# Nanobody edits against the BREX-3 protein BrxF

The target was the BREX-3 system P-loop-containing protein BrxF from Clostridia, possibly a single domain of it.

Target sequence: MKEKVMGATFKFSSMNKVEIEKLMKPLILCVRQDKITSYISEYNVLSVNGLLSKNLLRYEFDKRSIFITDEFNKIIDNINDPILIKDFEILFDPAFQLDVLKLFIMANRKKRVTVLWCGKYKNGRLIFAEPEYEDYKSYNISDYDISCIV

Starting nanobody, numbered sequentially like the target: QVQLQESGGGLVQAGGSLRVSCAASGRTSSIKIMAWFRQAPGKEREFLAAMNSVGDTLYGDSVRGRFTISRDYAKNSVDLQLDGLRPEDTAVYYCAADTANILTVEPEDYDYWGQGTQVTVSS

Structure prediction before any mutation:
């Protein structure tokens, strides 16, 4: 059946017409931060890399992949919504084997989550890194229950 | 390759309702977004509403709460229900479609256009 969940993509010029409060899915921003300042001015910013890395230090190196999802969720639990997630390249480390978009979808079930994408958008895909790197990822937006601004 | 045909326009009194429909033919499986615009004489084309294939919608500010975009799967059409009509809603109403799966208010982003249907609202 072809009408399974598909991500929605909106042009940036349409952002002020998106009813963000009614979205049941995370909002992924694939635009420069300076273009969206007025839209996110009241958001509680979560910069993930440093905080998550610090929290993982209490685990042995080979145990970190077991606990990273729990530690990420604890960070989300301690921040009031609406949340802007940025600086999350650590989540793409191949040792963790995470589906990063699914992690954001699950977080959005508990709190209003908006994500400033740390890669690029191309042809219906969210992309992190380049194909020659071990942390490269390419997500087909239509496979995920997300909303993207491009 | 894709042809769009509007129907349902006409004359209606202020406060009334009208339903306009857009039927697509040709290679319709490639269509990802359908939208409605309108253009009054001497005005620029105005975005009204858009819908993707799974029912996500986008509305123009001037029509939010009054107009409703919907899909009729049996007729393979996208309809716009026009409620609370006012004389300033008088315009030619155009259906548009695009194959990129990006909801947009920009008319230049839509590759396919219908011929339009006239809606006239009398006071």
């Amino acid at each position: 059946m072809k009408e399974k969940v598909m991500g929605a993509t909106f042009k940036f010029s349409s952002m002020n017409k998106v009813e963000i409060e009614k979205l049941m899915k995370p909002l992924i921003l694939c635009v420069r931060q300076d273009k969206i300042t007025s839209y996110i001015s009241e958001y509680n910013v979560l910069s993930v890399n440093g905080l998550l890395s610090k929290n993982l230090l209490r685990y042995e190196f080979d145990k970190r992949s077991i606990f990273i999802t729990d530690e990420f969720n604890k960070i989300i639990d301690n921040i009031n919504d609406p949340i802007l997630i940025k600086d999350f390249e650590i989540l793409f480390d191949p040792a963790f084997q995470l589906d990063v978009l699914k992690l954001f979808i699950m977080a959005n079930r508990k709190k209003r989550v908006t994500v400033l994408w740390c890669g690029k958008y191309k042809n219906g895909r969210l992309i992190f890194a380049e194909p020659e790197y071990e942390d490269y990822k390419s997500y087909n937006i239509s496979d995920y229950d997300i909303s993207c601004i491009v | 390759q894709v042809q769009l045909q509007e129907s349902g326009g006409g004359l209606v009194q202020a406060g009334g309702s009208l339903r306009v429909s857009c039927a697509a033919s040709g290679r319709t499986s490639s269509i990802k977004i359908m939208a409605w615009f309108r253009q009054a004489p001497g005005k620029e084309r105005e975005f009204l509403a858009a819908m993707n294939s799974v029912g996500d919608t986008l509305y123009g500010d001037s029509v939010r709460g009054r107009f409703t975009i919907s899909r009729d799967y049996a007729k393979n059409s996208v309809d716009l229900q026009l409620d609370g009509l006012r004389p300033e809603d008088t315009a030619v109403y155009y259906c548009a479609a695009d194959t990129a799966n990006i909801l947009t208010v920009e008319p230049e982003d839509y590759d396919y256009w219908g011929q339009g249907t006239q809606v006239t609202v009398s006071s």

All structures and effects described here were computed from predicted interfaces, and none was measured.

## L103P

With L103P, the binder was expected to bind far less tightly than the starting design. In CDR3, L103 had formed backbone-to-backbone hydrogen bonds with target strand residues T9 and K11 while packing against target F10. The mutant could not be placed reliably on the target. Proline lacks an amide hydrogen and restricts the backbone, so it probably disrupted this strand pairing.

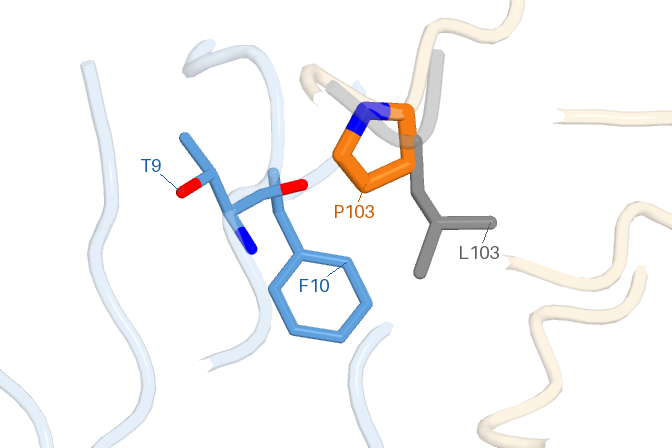
L103P overlaid on the earlier design's pose near target T9 and F10, with the old side chain in gray, the new one in orange and target residues in blue. Only one of the repeated predictions is pictured each time, with dashes for its possible hydrogen bonds; a bond that most other predictions lack is treated as absent in the text.

## L103I

For L103I, predicted affinity was diminished relative to the current lead, still the starting design. I103 kept the backbone bonds to target T9 and K11 and the packing against F10, and binder L58 gained contact with target E19. These contacts did not explain the decline. Isoleucine branches closer to the backbone than leucine and may have fitted less well against F10.

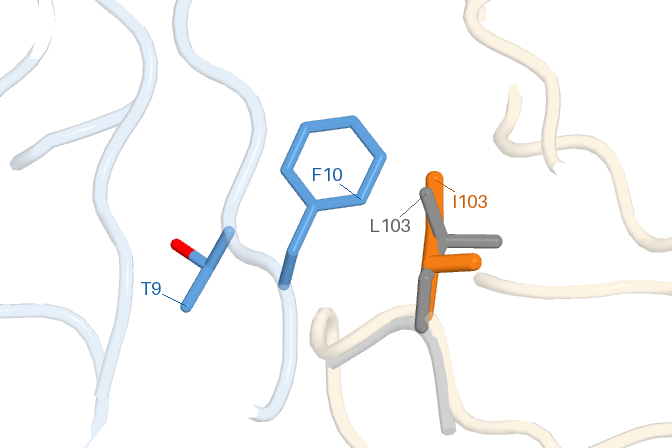
L103I beside target T9 and F10.

## L58I/D109N

When L58I/D109N was tried, modelled binding dropped sharply. L58 in CDR2 had rested against target F10 and K17, and D109 in CDR3 had formed a salt bridge with target K11. The mutant had no dependable binding pose. Asparagine removes the charge needed for that bridge and isoleucine reshapes the nonpolar contact, so either edit could have been responsible.

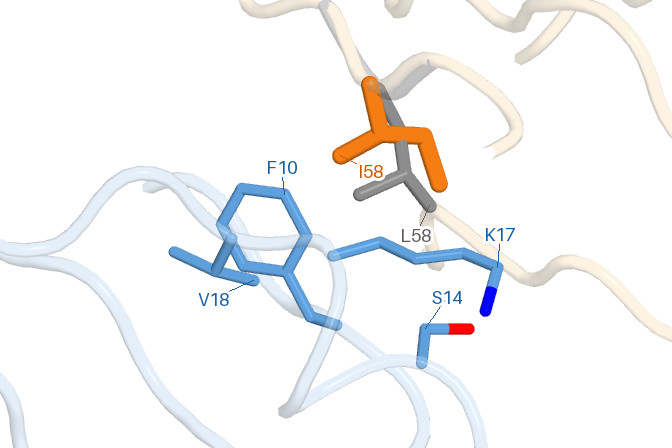
L58I overlaid on the earlier design's pose, with target F10, S14, K17 and V18.

## L58M/L103T

The L58M/L103T mutant looked like a large step backward in predicted binding. Both binder leucines had packed against target F10, and without them the model did not settle on a pose. Methionine is more flexible than leucine, while threonine is smaller, more polar and, like isoleucine, branched near the backbone. Poorer packing around F10 was a plausible cause, although the two edits were not separated.

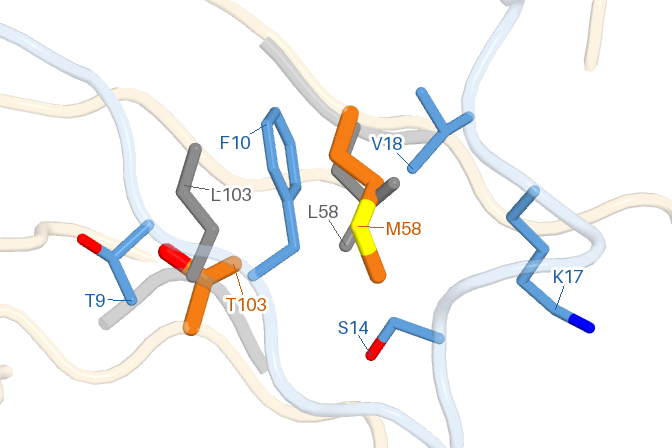
L103T and L58M overlaid on the earlier design's pose, with target T9, F10, S14, K17 and V18.

## I102H

Predicted binding strength for I102H was far lower than for the current lead. I102 in CDR3 had nestled among target T9, F10, K11, Y121 and V150, and the histidine mutant gave no trustworthy pose. A flat, polar ring was probably a poor match for this largely nonpolar site.

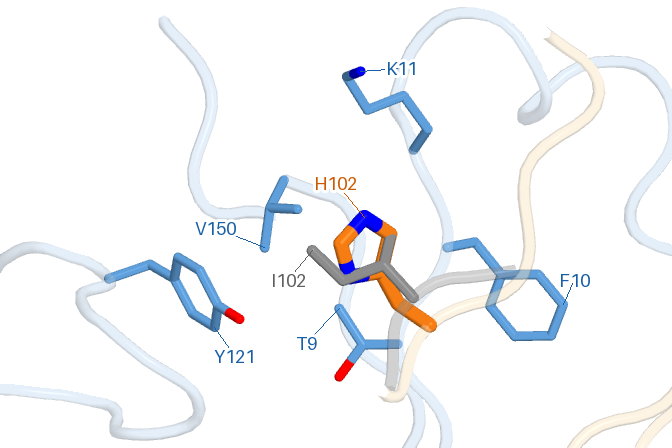
I102H overlaid on the earlier design's pose, among target T9, F10, K11, Y121 and V150.

## L58N/Y59Q

The L58N/Y59Q mutant was predicted to bind much less tightly than the current lead. In CDR2, L58 had lain against target F10 and K17, whereas Y59 had only grazed K17. No reliable pose emerged once both became polar amides. Loss of the leucine's nonpolar surface may have mattered, but the tyrosine could also have been supporting the binder's own structure.

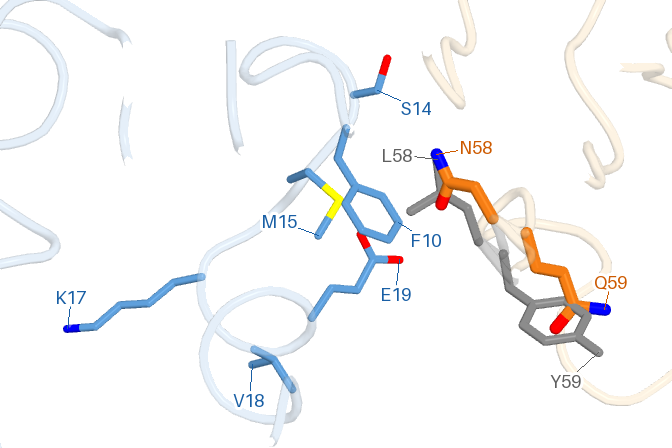
L58N and Y59Q with target F10, S14, M15, K17, V18 and E19.

## S53T/V105N

With S53T/V105N, the binder was expected to bind more tightly, and this mutant became the current lead. V105 in CDR3 had packed against target helix residue S14 and hydrogen-bonded to it through the backbone. N105 kept both contacts and added another hydrogen bond to S14, as suits an amide beside a serine. Binder L58 also gained packing against target E19. Position 53 in CDR2 made no lasting target contact before or after, so N105 was the likelier contributor, although it was not tested alone.

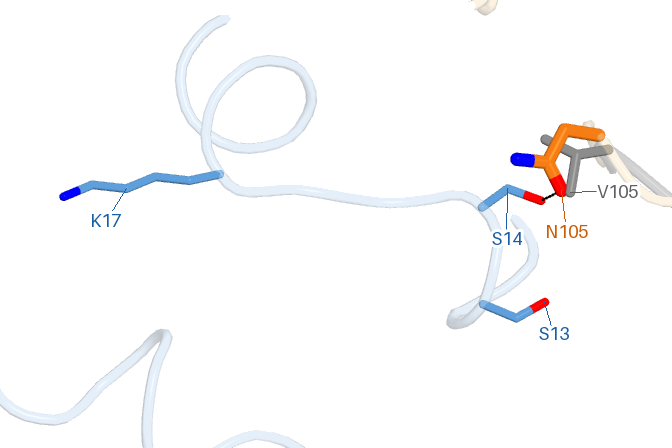
V105N beside target S13, S14 and K17.

## D56L/T57D/I102L

For D56L/T57D/I102L, computed affinity fell far below that of the current lead. In CDR2, D56 had packed against target A8, but L56 only brushed A8 and F10, and D57 lost the threonine's faint contact with F10. L102 kept target T9, F10 and K11 but no longer reached V150.

Elsewhere, binder K32 gained a salt bridge with target E3, binder L58 shifted from target E19 to S14, and binder R64 no longer lay close to the like-charged target K22. Looser packing at positions 56 and 102 may have outweighed the apparent electrostatic gains.

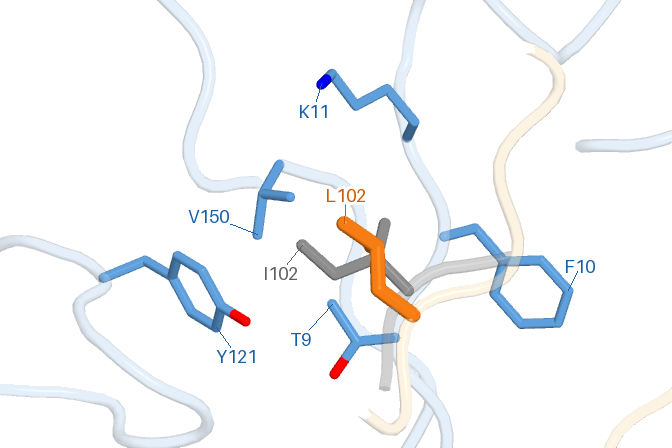
I102L among target T9, F10, K11, Y121 and V150.

## T57L/D109Q

When T57L/D109Q was tried, binding dropped steeply in the model. L57 grazed target F10 much as threonine had, while neutral Q109 gave up the salt bridge with target K11 and found no stable replacement. Binder I102 also lost its packing against target F10 and V150, and binder L58 lost target E19. The bridge may have helped seat CDR3, although an effect of T57L could not be excluded.

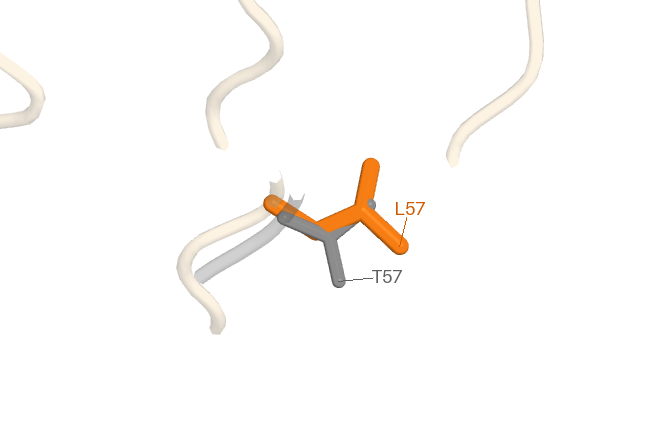
T57L, with no target residue close enough to be drawn.

## L58H/N105S/E106N

In the predictions, L58H/N105S/E106N amounted to a major setback. In the current lead, L58 packed against target E19, while the CDR3 residues N105 and E106 hydrogen-bonded to target S14 and S13, respectively. The mutant could not be positioned with confidence. Shortening both CDR3 side chains may have put those serines out of reach, and histidine made position 58 more polar, but the individual effects were unresolved.

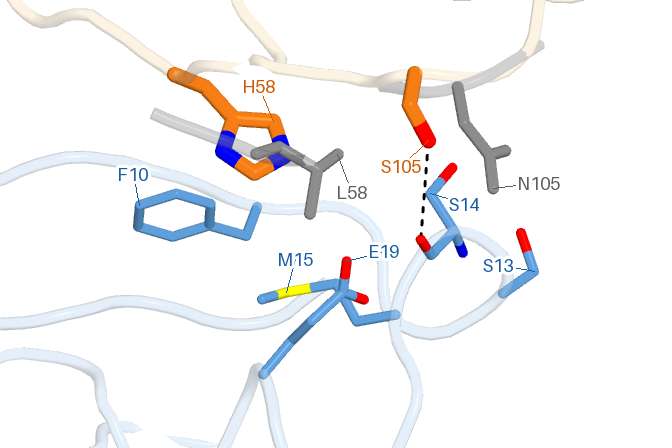
N105S and L58H with target F10, S13, S14, M15 and E19.

## N52L/D56Q/T104E

Modelled binding strength for N52L/D56Q/T104E was much lower than for the current lead. In CDR2, N52 had lightly touched target A8 and D56 had packed against it, while T104 in CDR3 had packed against target K11. A glutamate near that lysine might seem attractive, but the mutant yielded no credible pose and thus no evidence of a new salt bridge. Any of the three edits could have disturbed the fit.

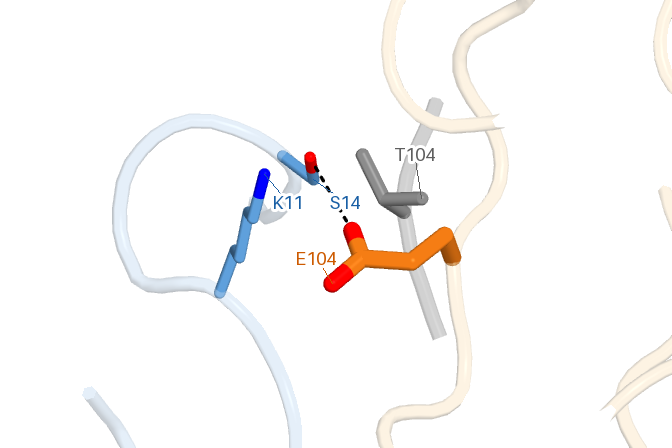
T104E near target K11 and S14.

## V54G

Taken alone, V54G was predicted to tighten binding, and it was carried into the current lead. V54 in CDR2 had packed against V5 in a loop near the target's N-terminus, whereas glycine made only marginal contact there. Reduced packing did not itself explain the gain. Glycine may have relieved crowding or allowed CDR2 a more favorable backbone conformation.

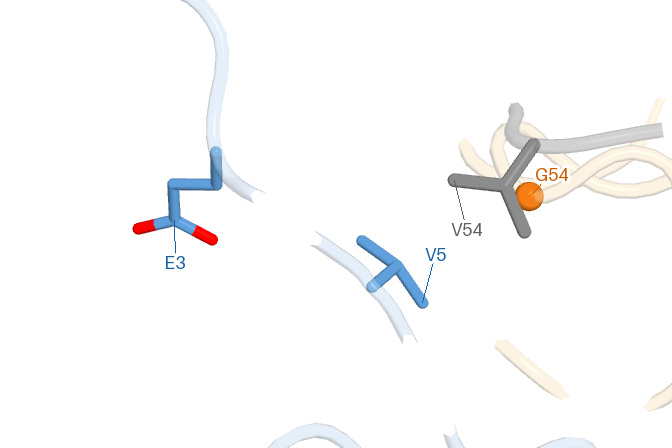
V54G near target E3 and V5.

## T57P/N105R

With T57P/N105R, the binder was expected to bind less tightly than the current lead. R105 kept the packing and its own backbone bond to target S14 and added a salt bridge with target E19, but its other hydrogen bond now went to the backbone of S14. P57 still skimmed target F10 but lost the threonine's slight contact with E19.

Binder L58 also lost E19, and framework D61 lost a hydrogen bond to target N16 and came close to the like-charged E19. Binder Y73 gained packing against target M1, and binder R64 no longer lay near target K22. The new bridge apparently did not offset the losses, which could have stemmed from either the long arginine or the rigid proline.

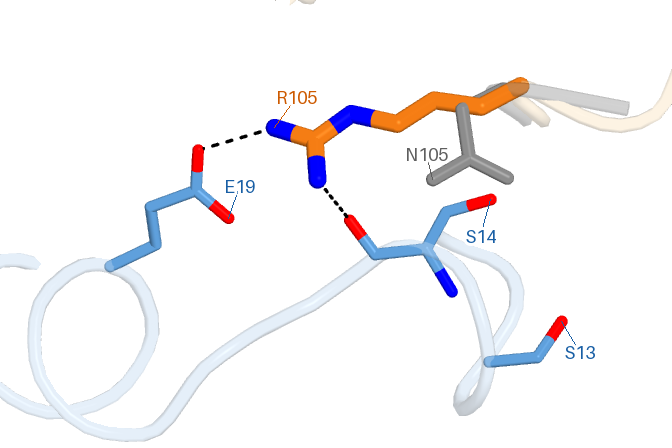
N105R with target S13, S14 and E19.

## A100S

For A100S, predicted affinity was about the same as that of the current lead, which was kept unchanged. Neither alanine nor serine at this CDR3 position made a persistent target contact, consistent with the added hydroxyl having little effect.

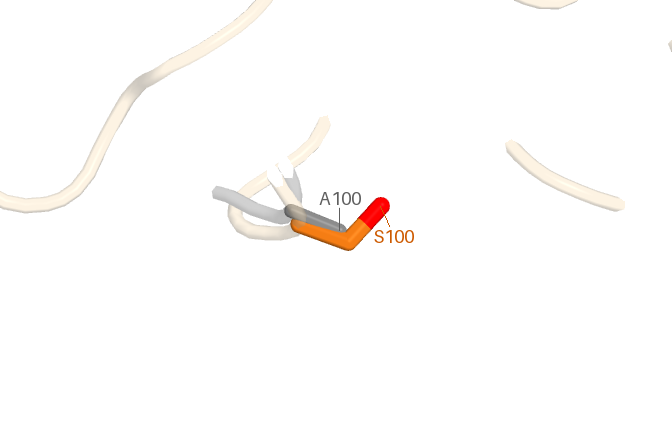
A100S, with no target residue near enough to be drawn.

## T53R/D98T/A100S

When T53R/D98T/A100S was tried, modelled binding rose, and all three edits entered the current lead. T53 had only grazed target V5, whereas the long, positive R53 packed against target E3 and formed a salt bridge with it. Framework Y73 also gained packing against target M1. Positions 98 and 100 in CDR3 had no consistent target contact before or after. Because A100S alone had been neutral, R53 offered the simplest explanation, though D98T could have acted indirectly.

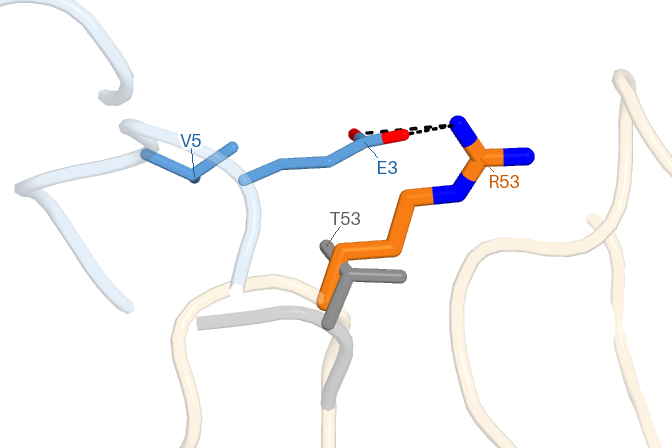
T53R near target E3 and V5.

## N52S/N105L/D109L

The N52S/N105L/D109L mutant looked much weaker than the current lead in predicted binding. L105 retained the packing and backbone bond to target S14, but its nonpolar side chain could not supply the additional hydrogen bond. L109 lost the salt bridge with target K11, and S52 lost a faint contact with target A8. Binder T104 gained a hydrogen bond to S14, but binder R53 and Y73 lost their contacts with target E3 and M1. The combined loss of polar interactions probably accounted for the decline.

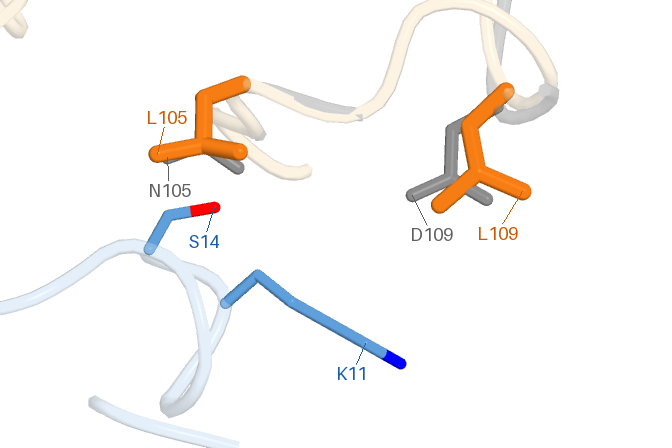
N105L and D109L near target K11 and S14.

## Final design

The best design overall came from the T53R/D98T/A100S mutant and differed from the start by S53R/V54G/D98T/A100S/V105N. It was predicted to bind far better than the starting nanobody, with a confidently modelled interface.

Final sequence: QVQLQESGGGLVQAGGSLRVSCAASGRTSSIKIMAWFRQAPGKEREFLAAMNRGGDTLYGDSVRGRFTISRDYAKNSVDLQLDGLRPEDTAVYYCAATTSNILTNEPEDYDYWGQGTQVTVSS

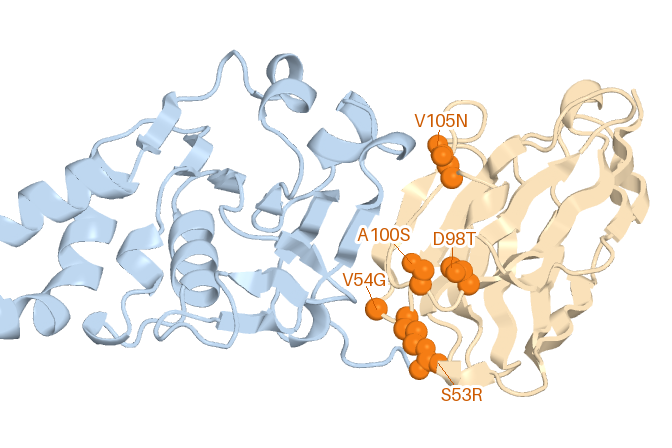
The whole final complex, with the target in pale blue, the binder in pale orange and side chains that differ from the start as orange spheres.

## What the predictions favored

The predictions favored a CDR3 paired with the target strand from T9 to K11. Binder L103 supplied the backbone bonds and packed against target F10, while I102 filled the site extending to Y121 and V150. Single edits argued against proline or isoleucine at 103 and histidine at 102.

Around this core, the favored binder had an asparagine at 105 bonding to target S14 and an aspartate at 109 pairing with target K11, against which T104 and E106 also packed. Toward the target's N-terminus, it had a long, positive side chain at 53 for E3 and a glycine at 54, whose backbone bonded to K2 in the final model. Binder Y73 packed against target M1 and K2. Further support came from binder D56 with target A8 and K25, D61 with target N16, and L58 and R64 with target E19.

Every mutant that replaced binder L58, D56 or D109 was predicted to bind far worse, so the results favored retaining them, although each was changed only alongside other edits. New salt bridges did not ensure better predicted binding when existing packing and hydrogen bonds were lost.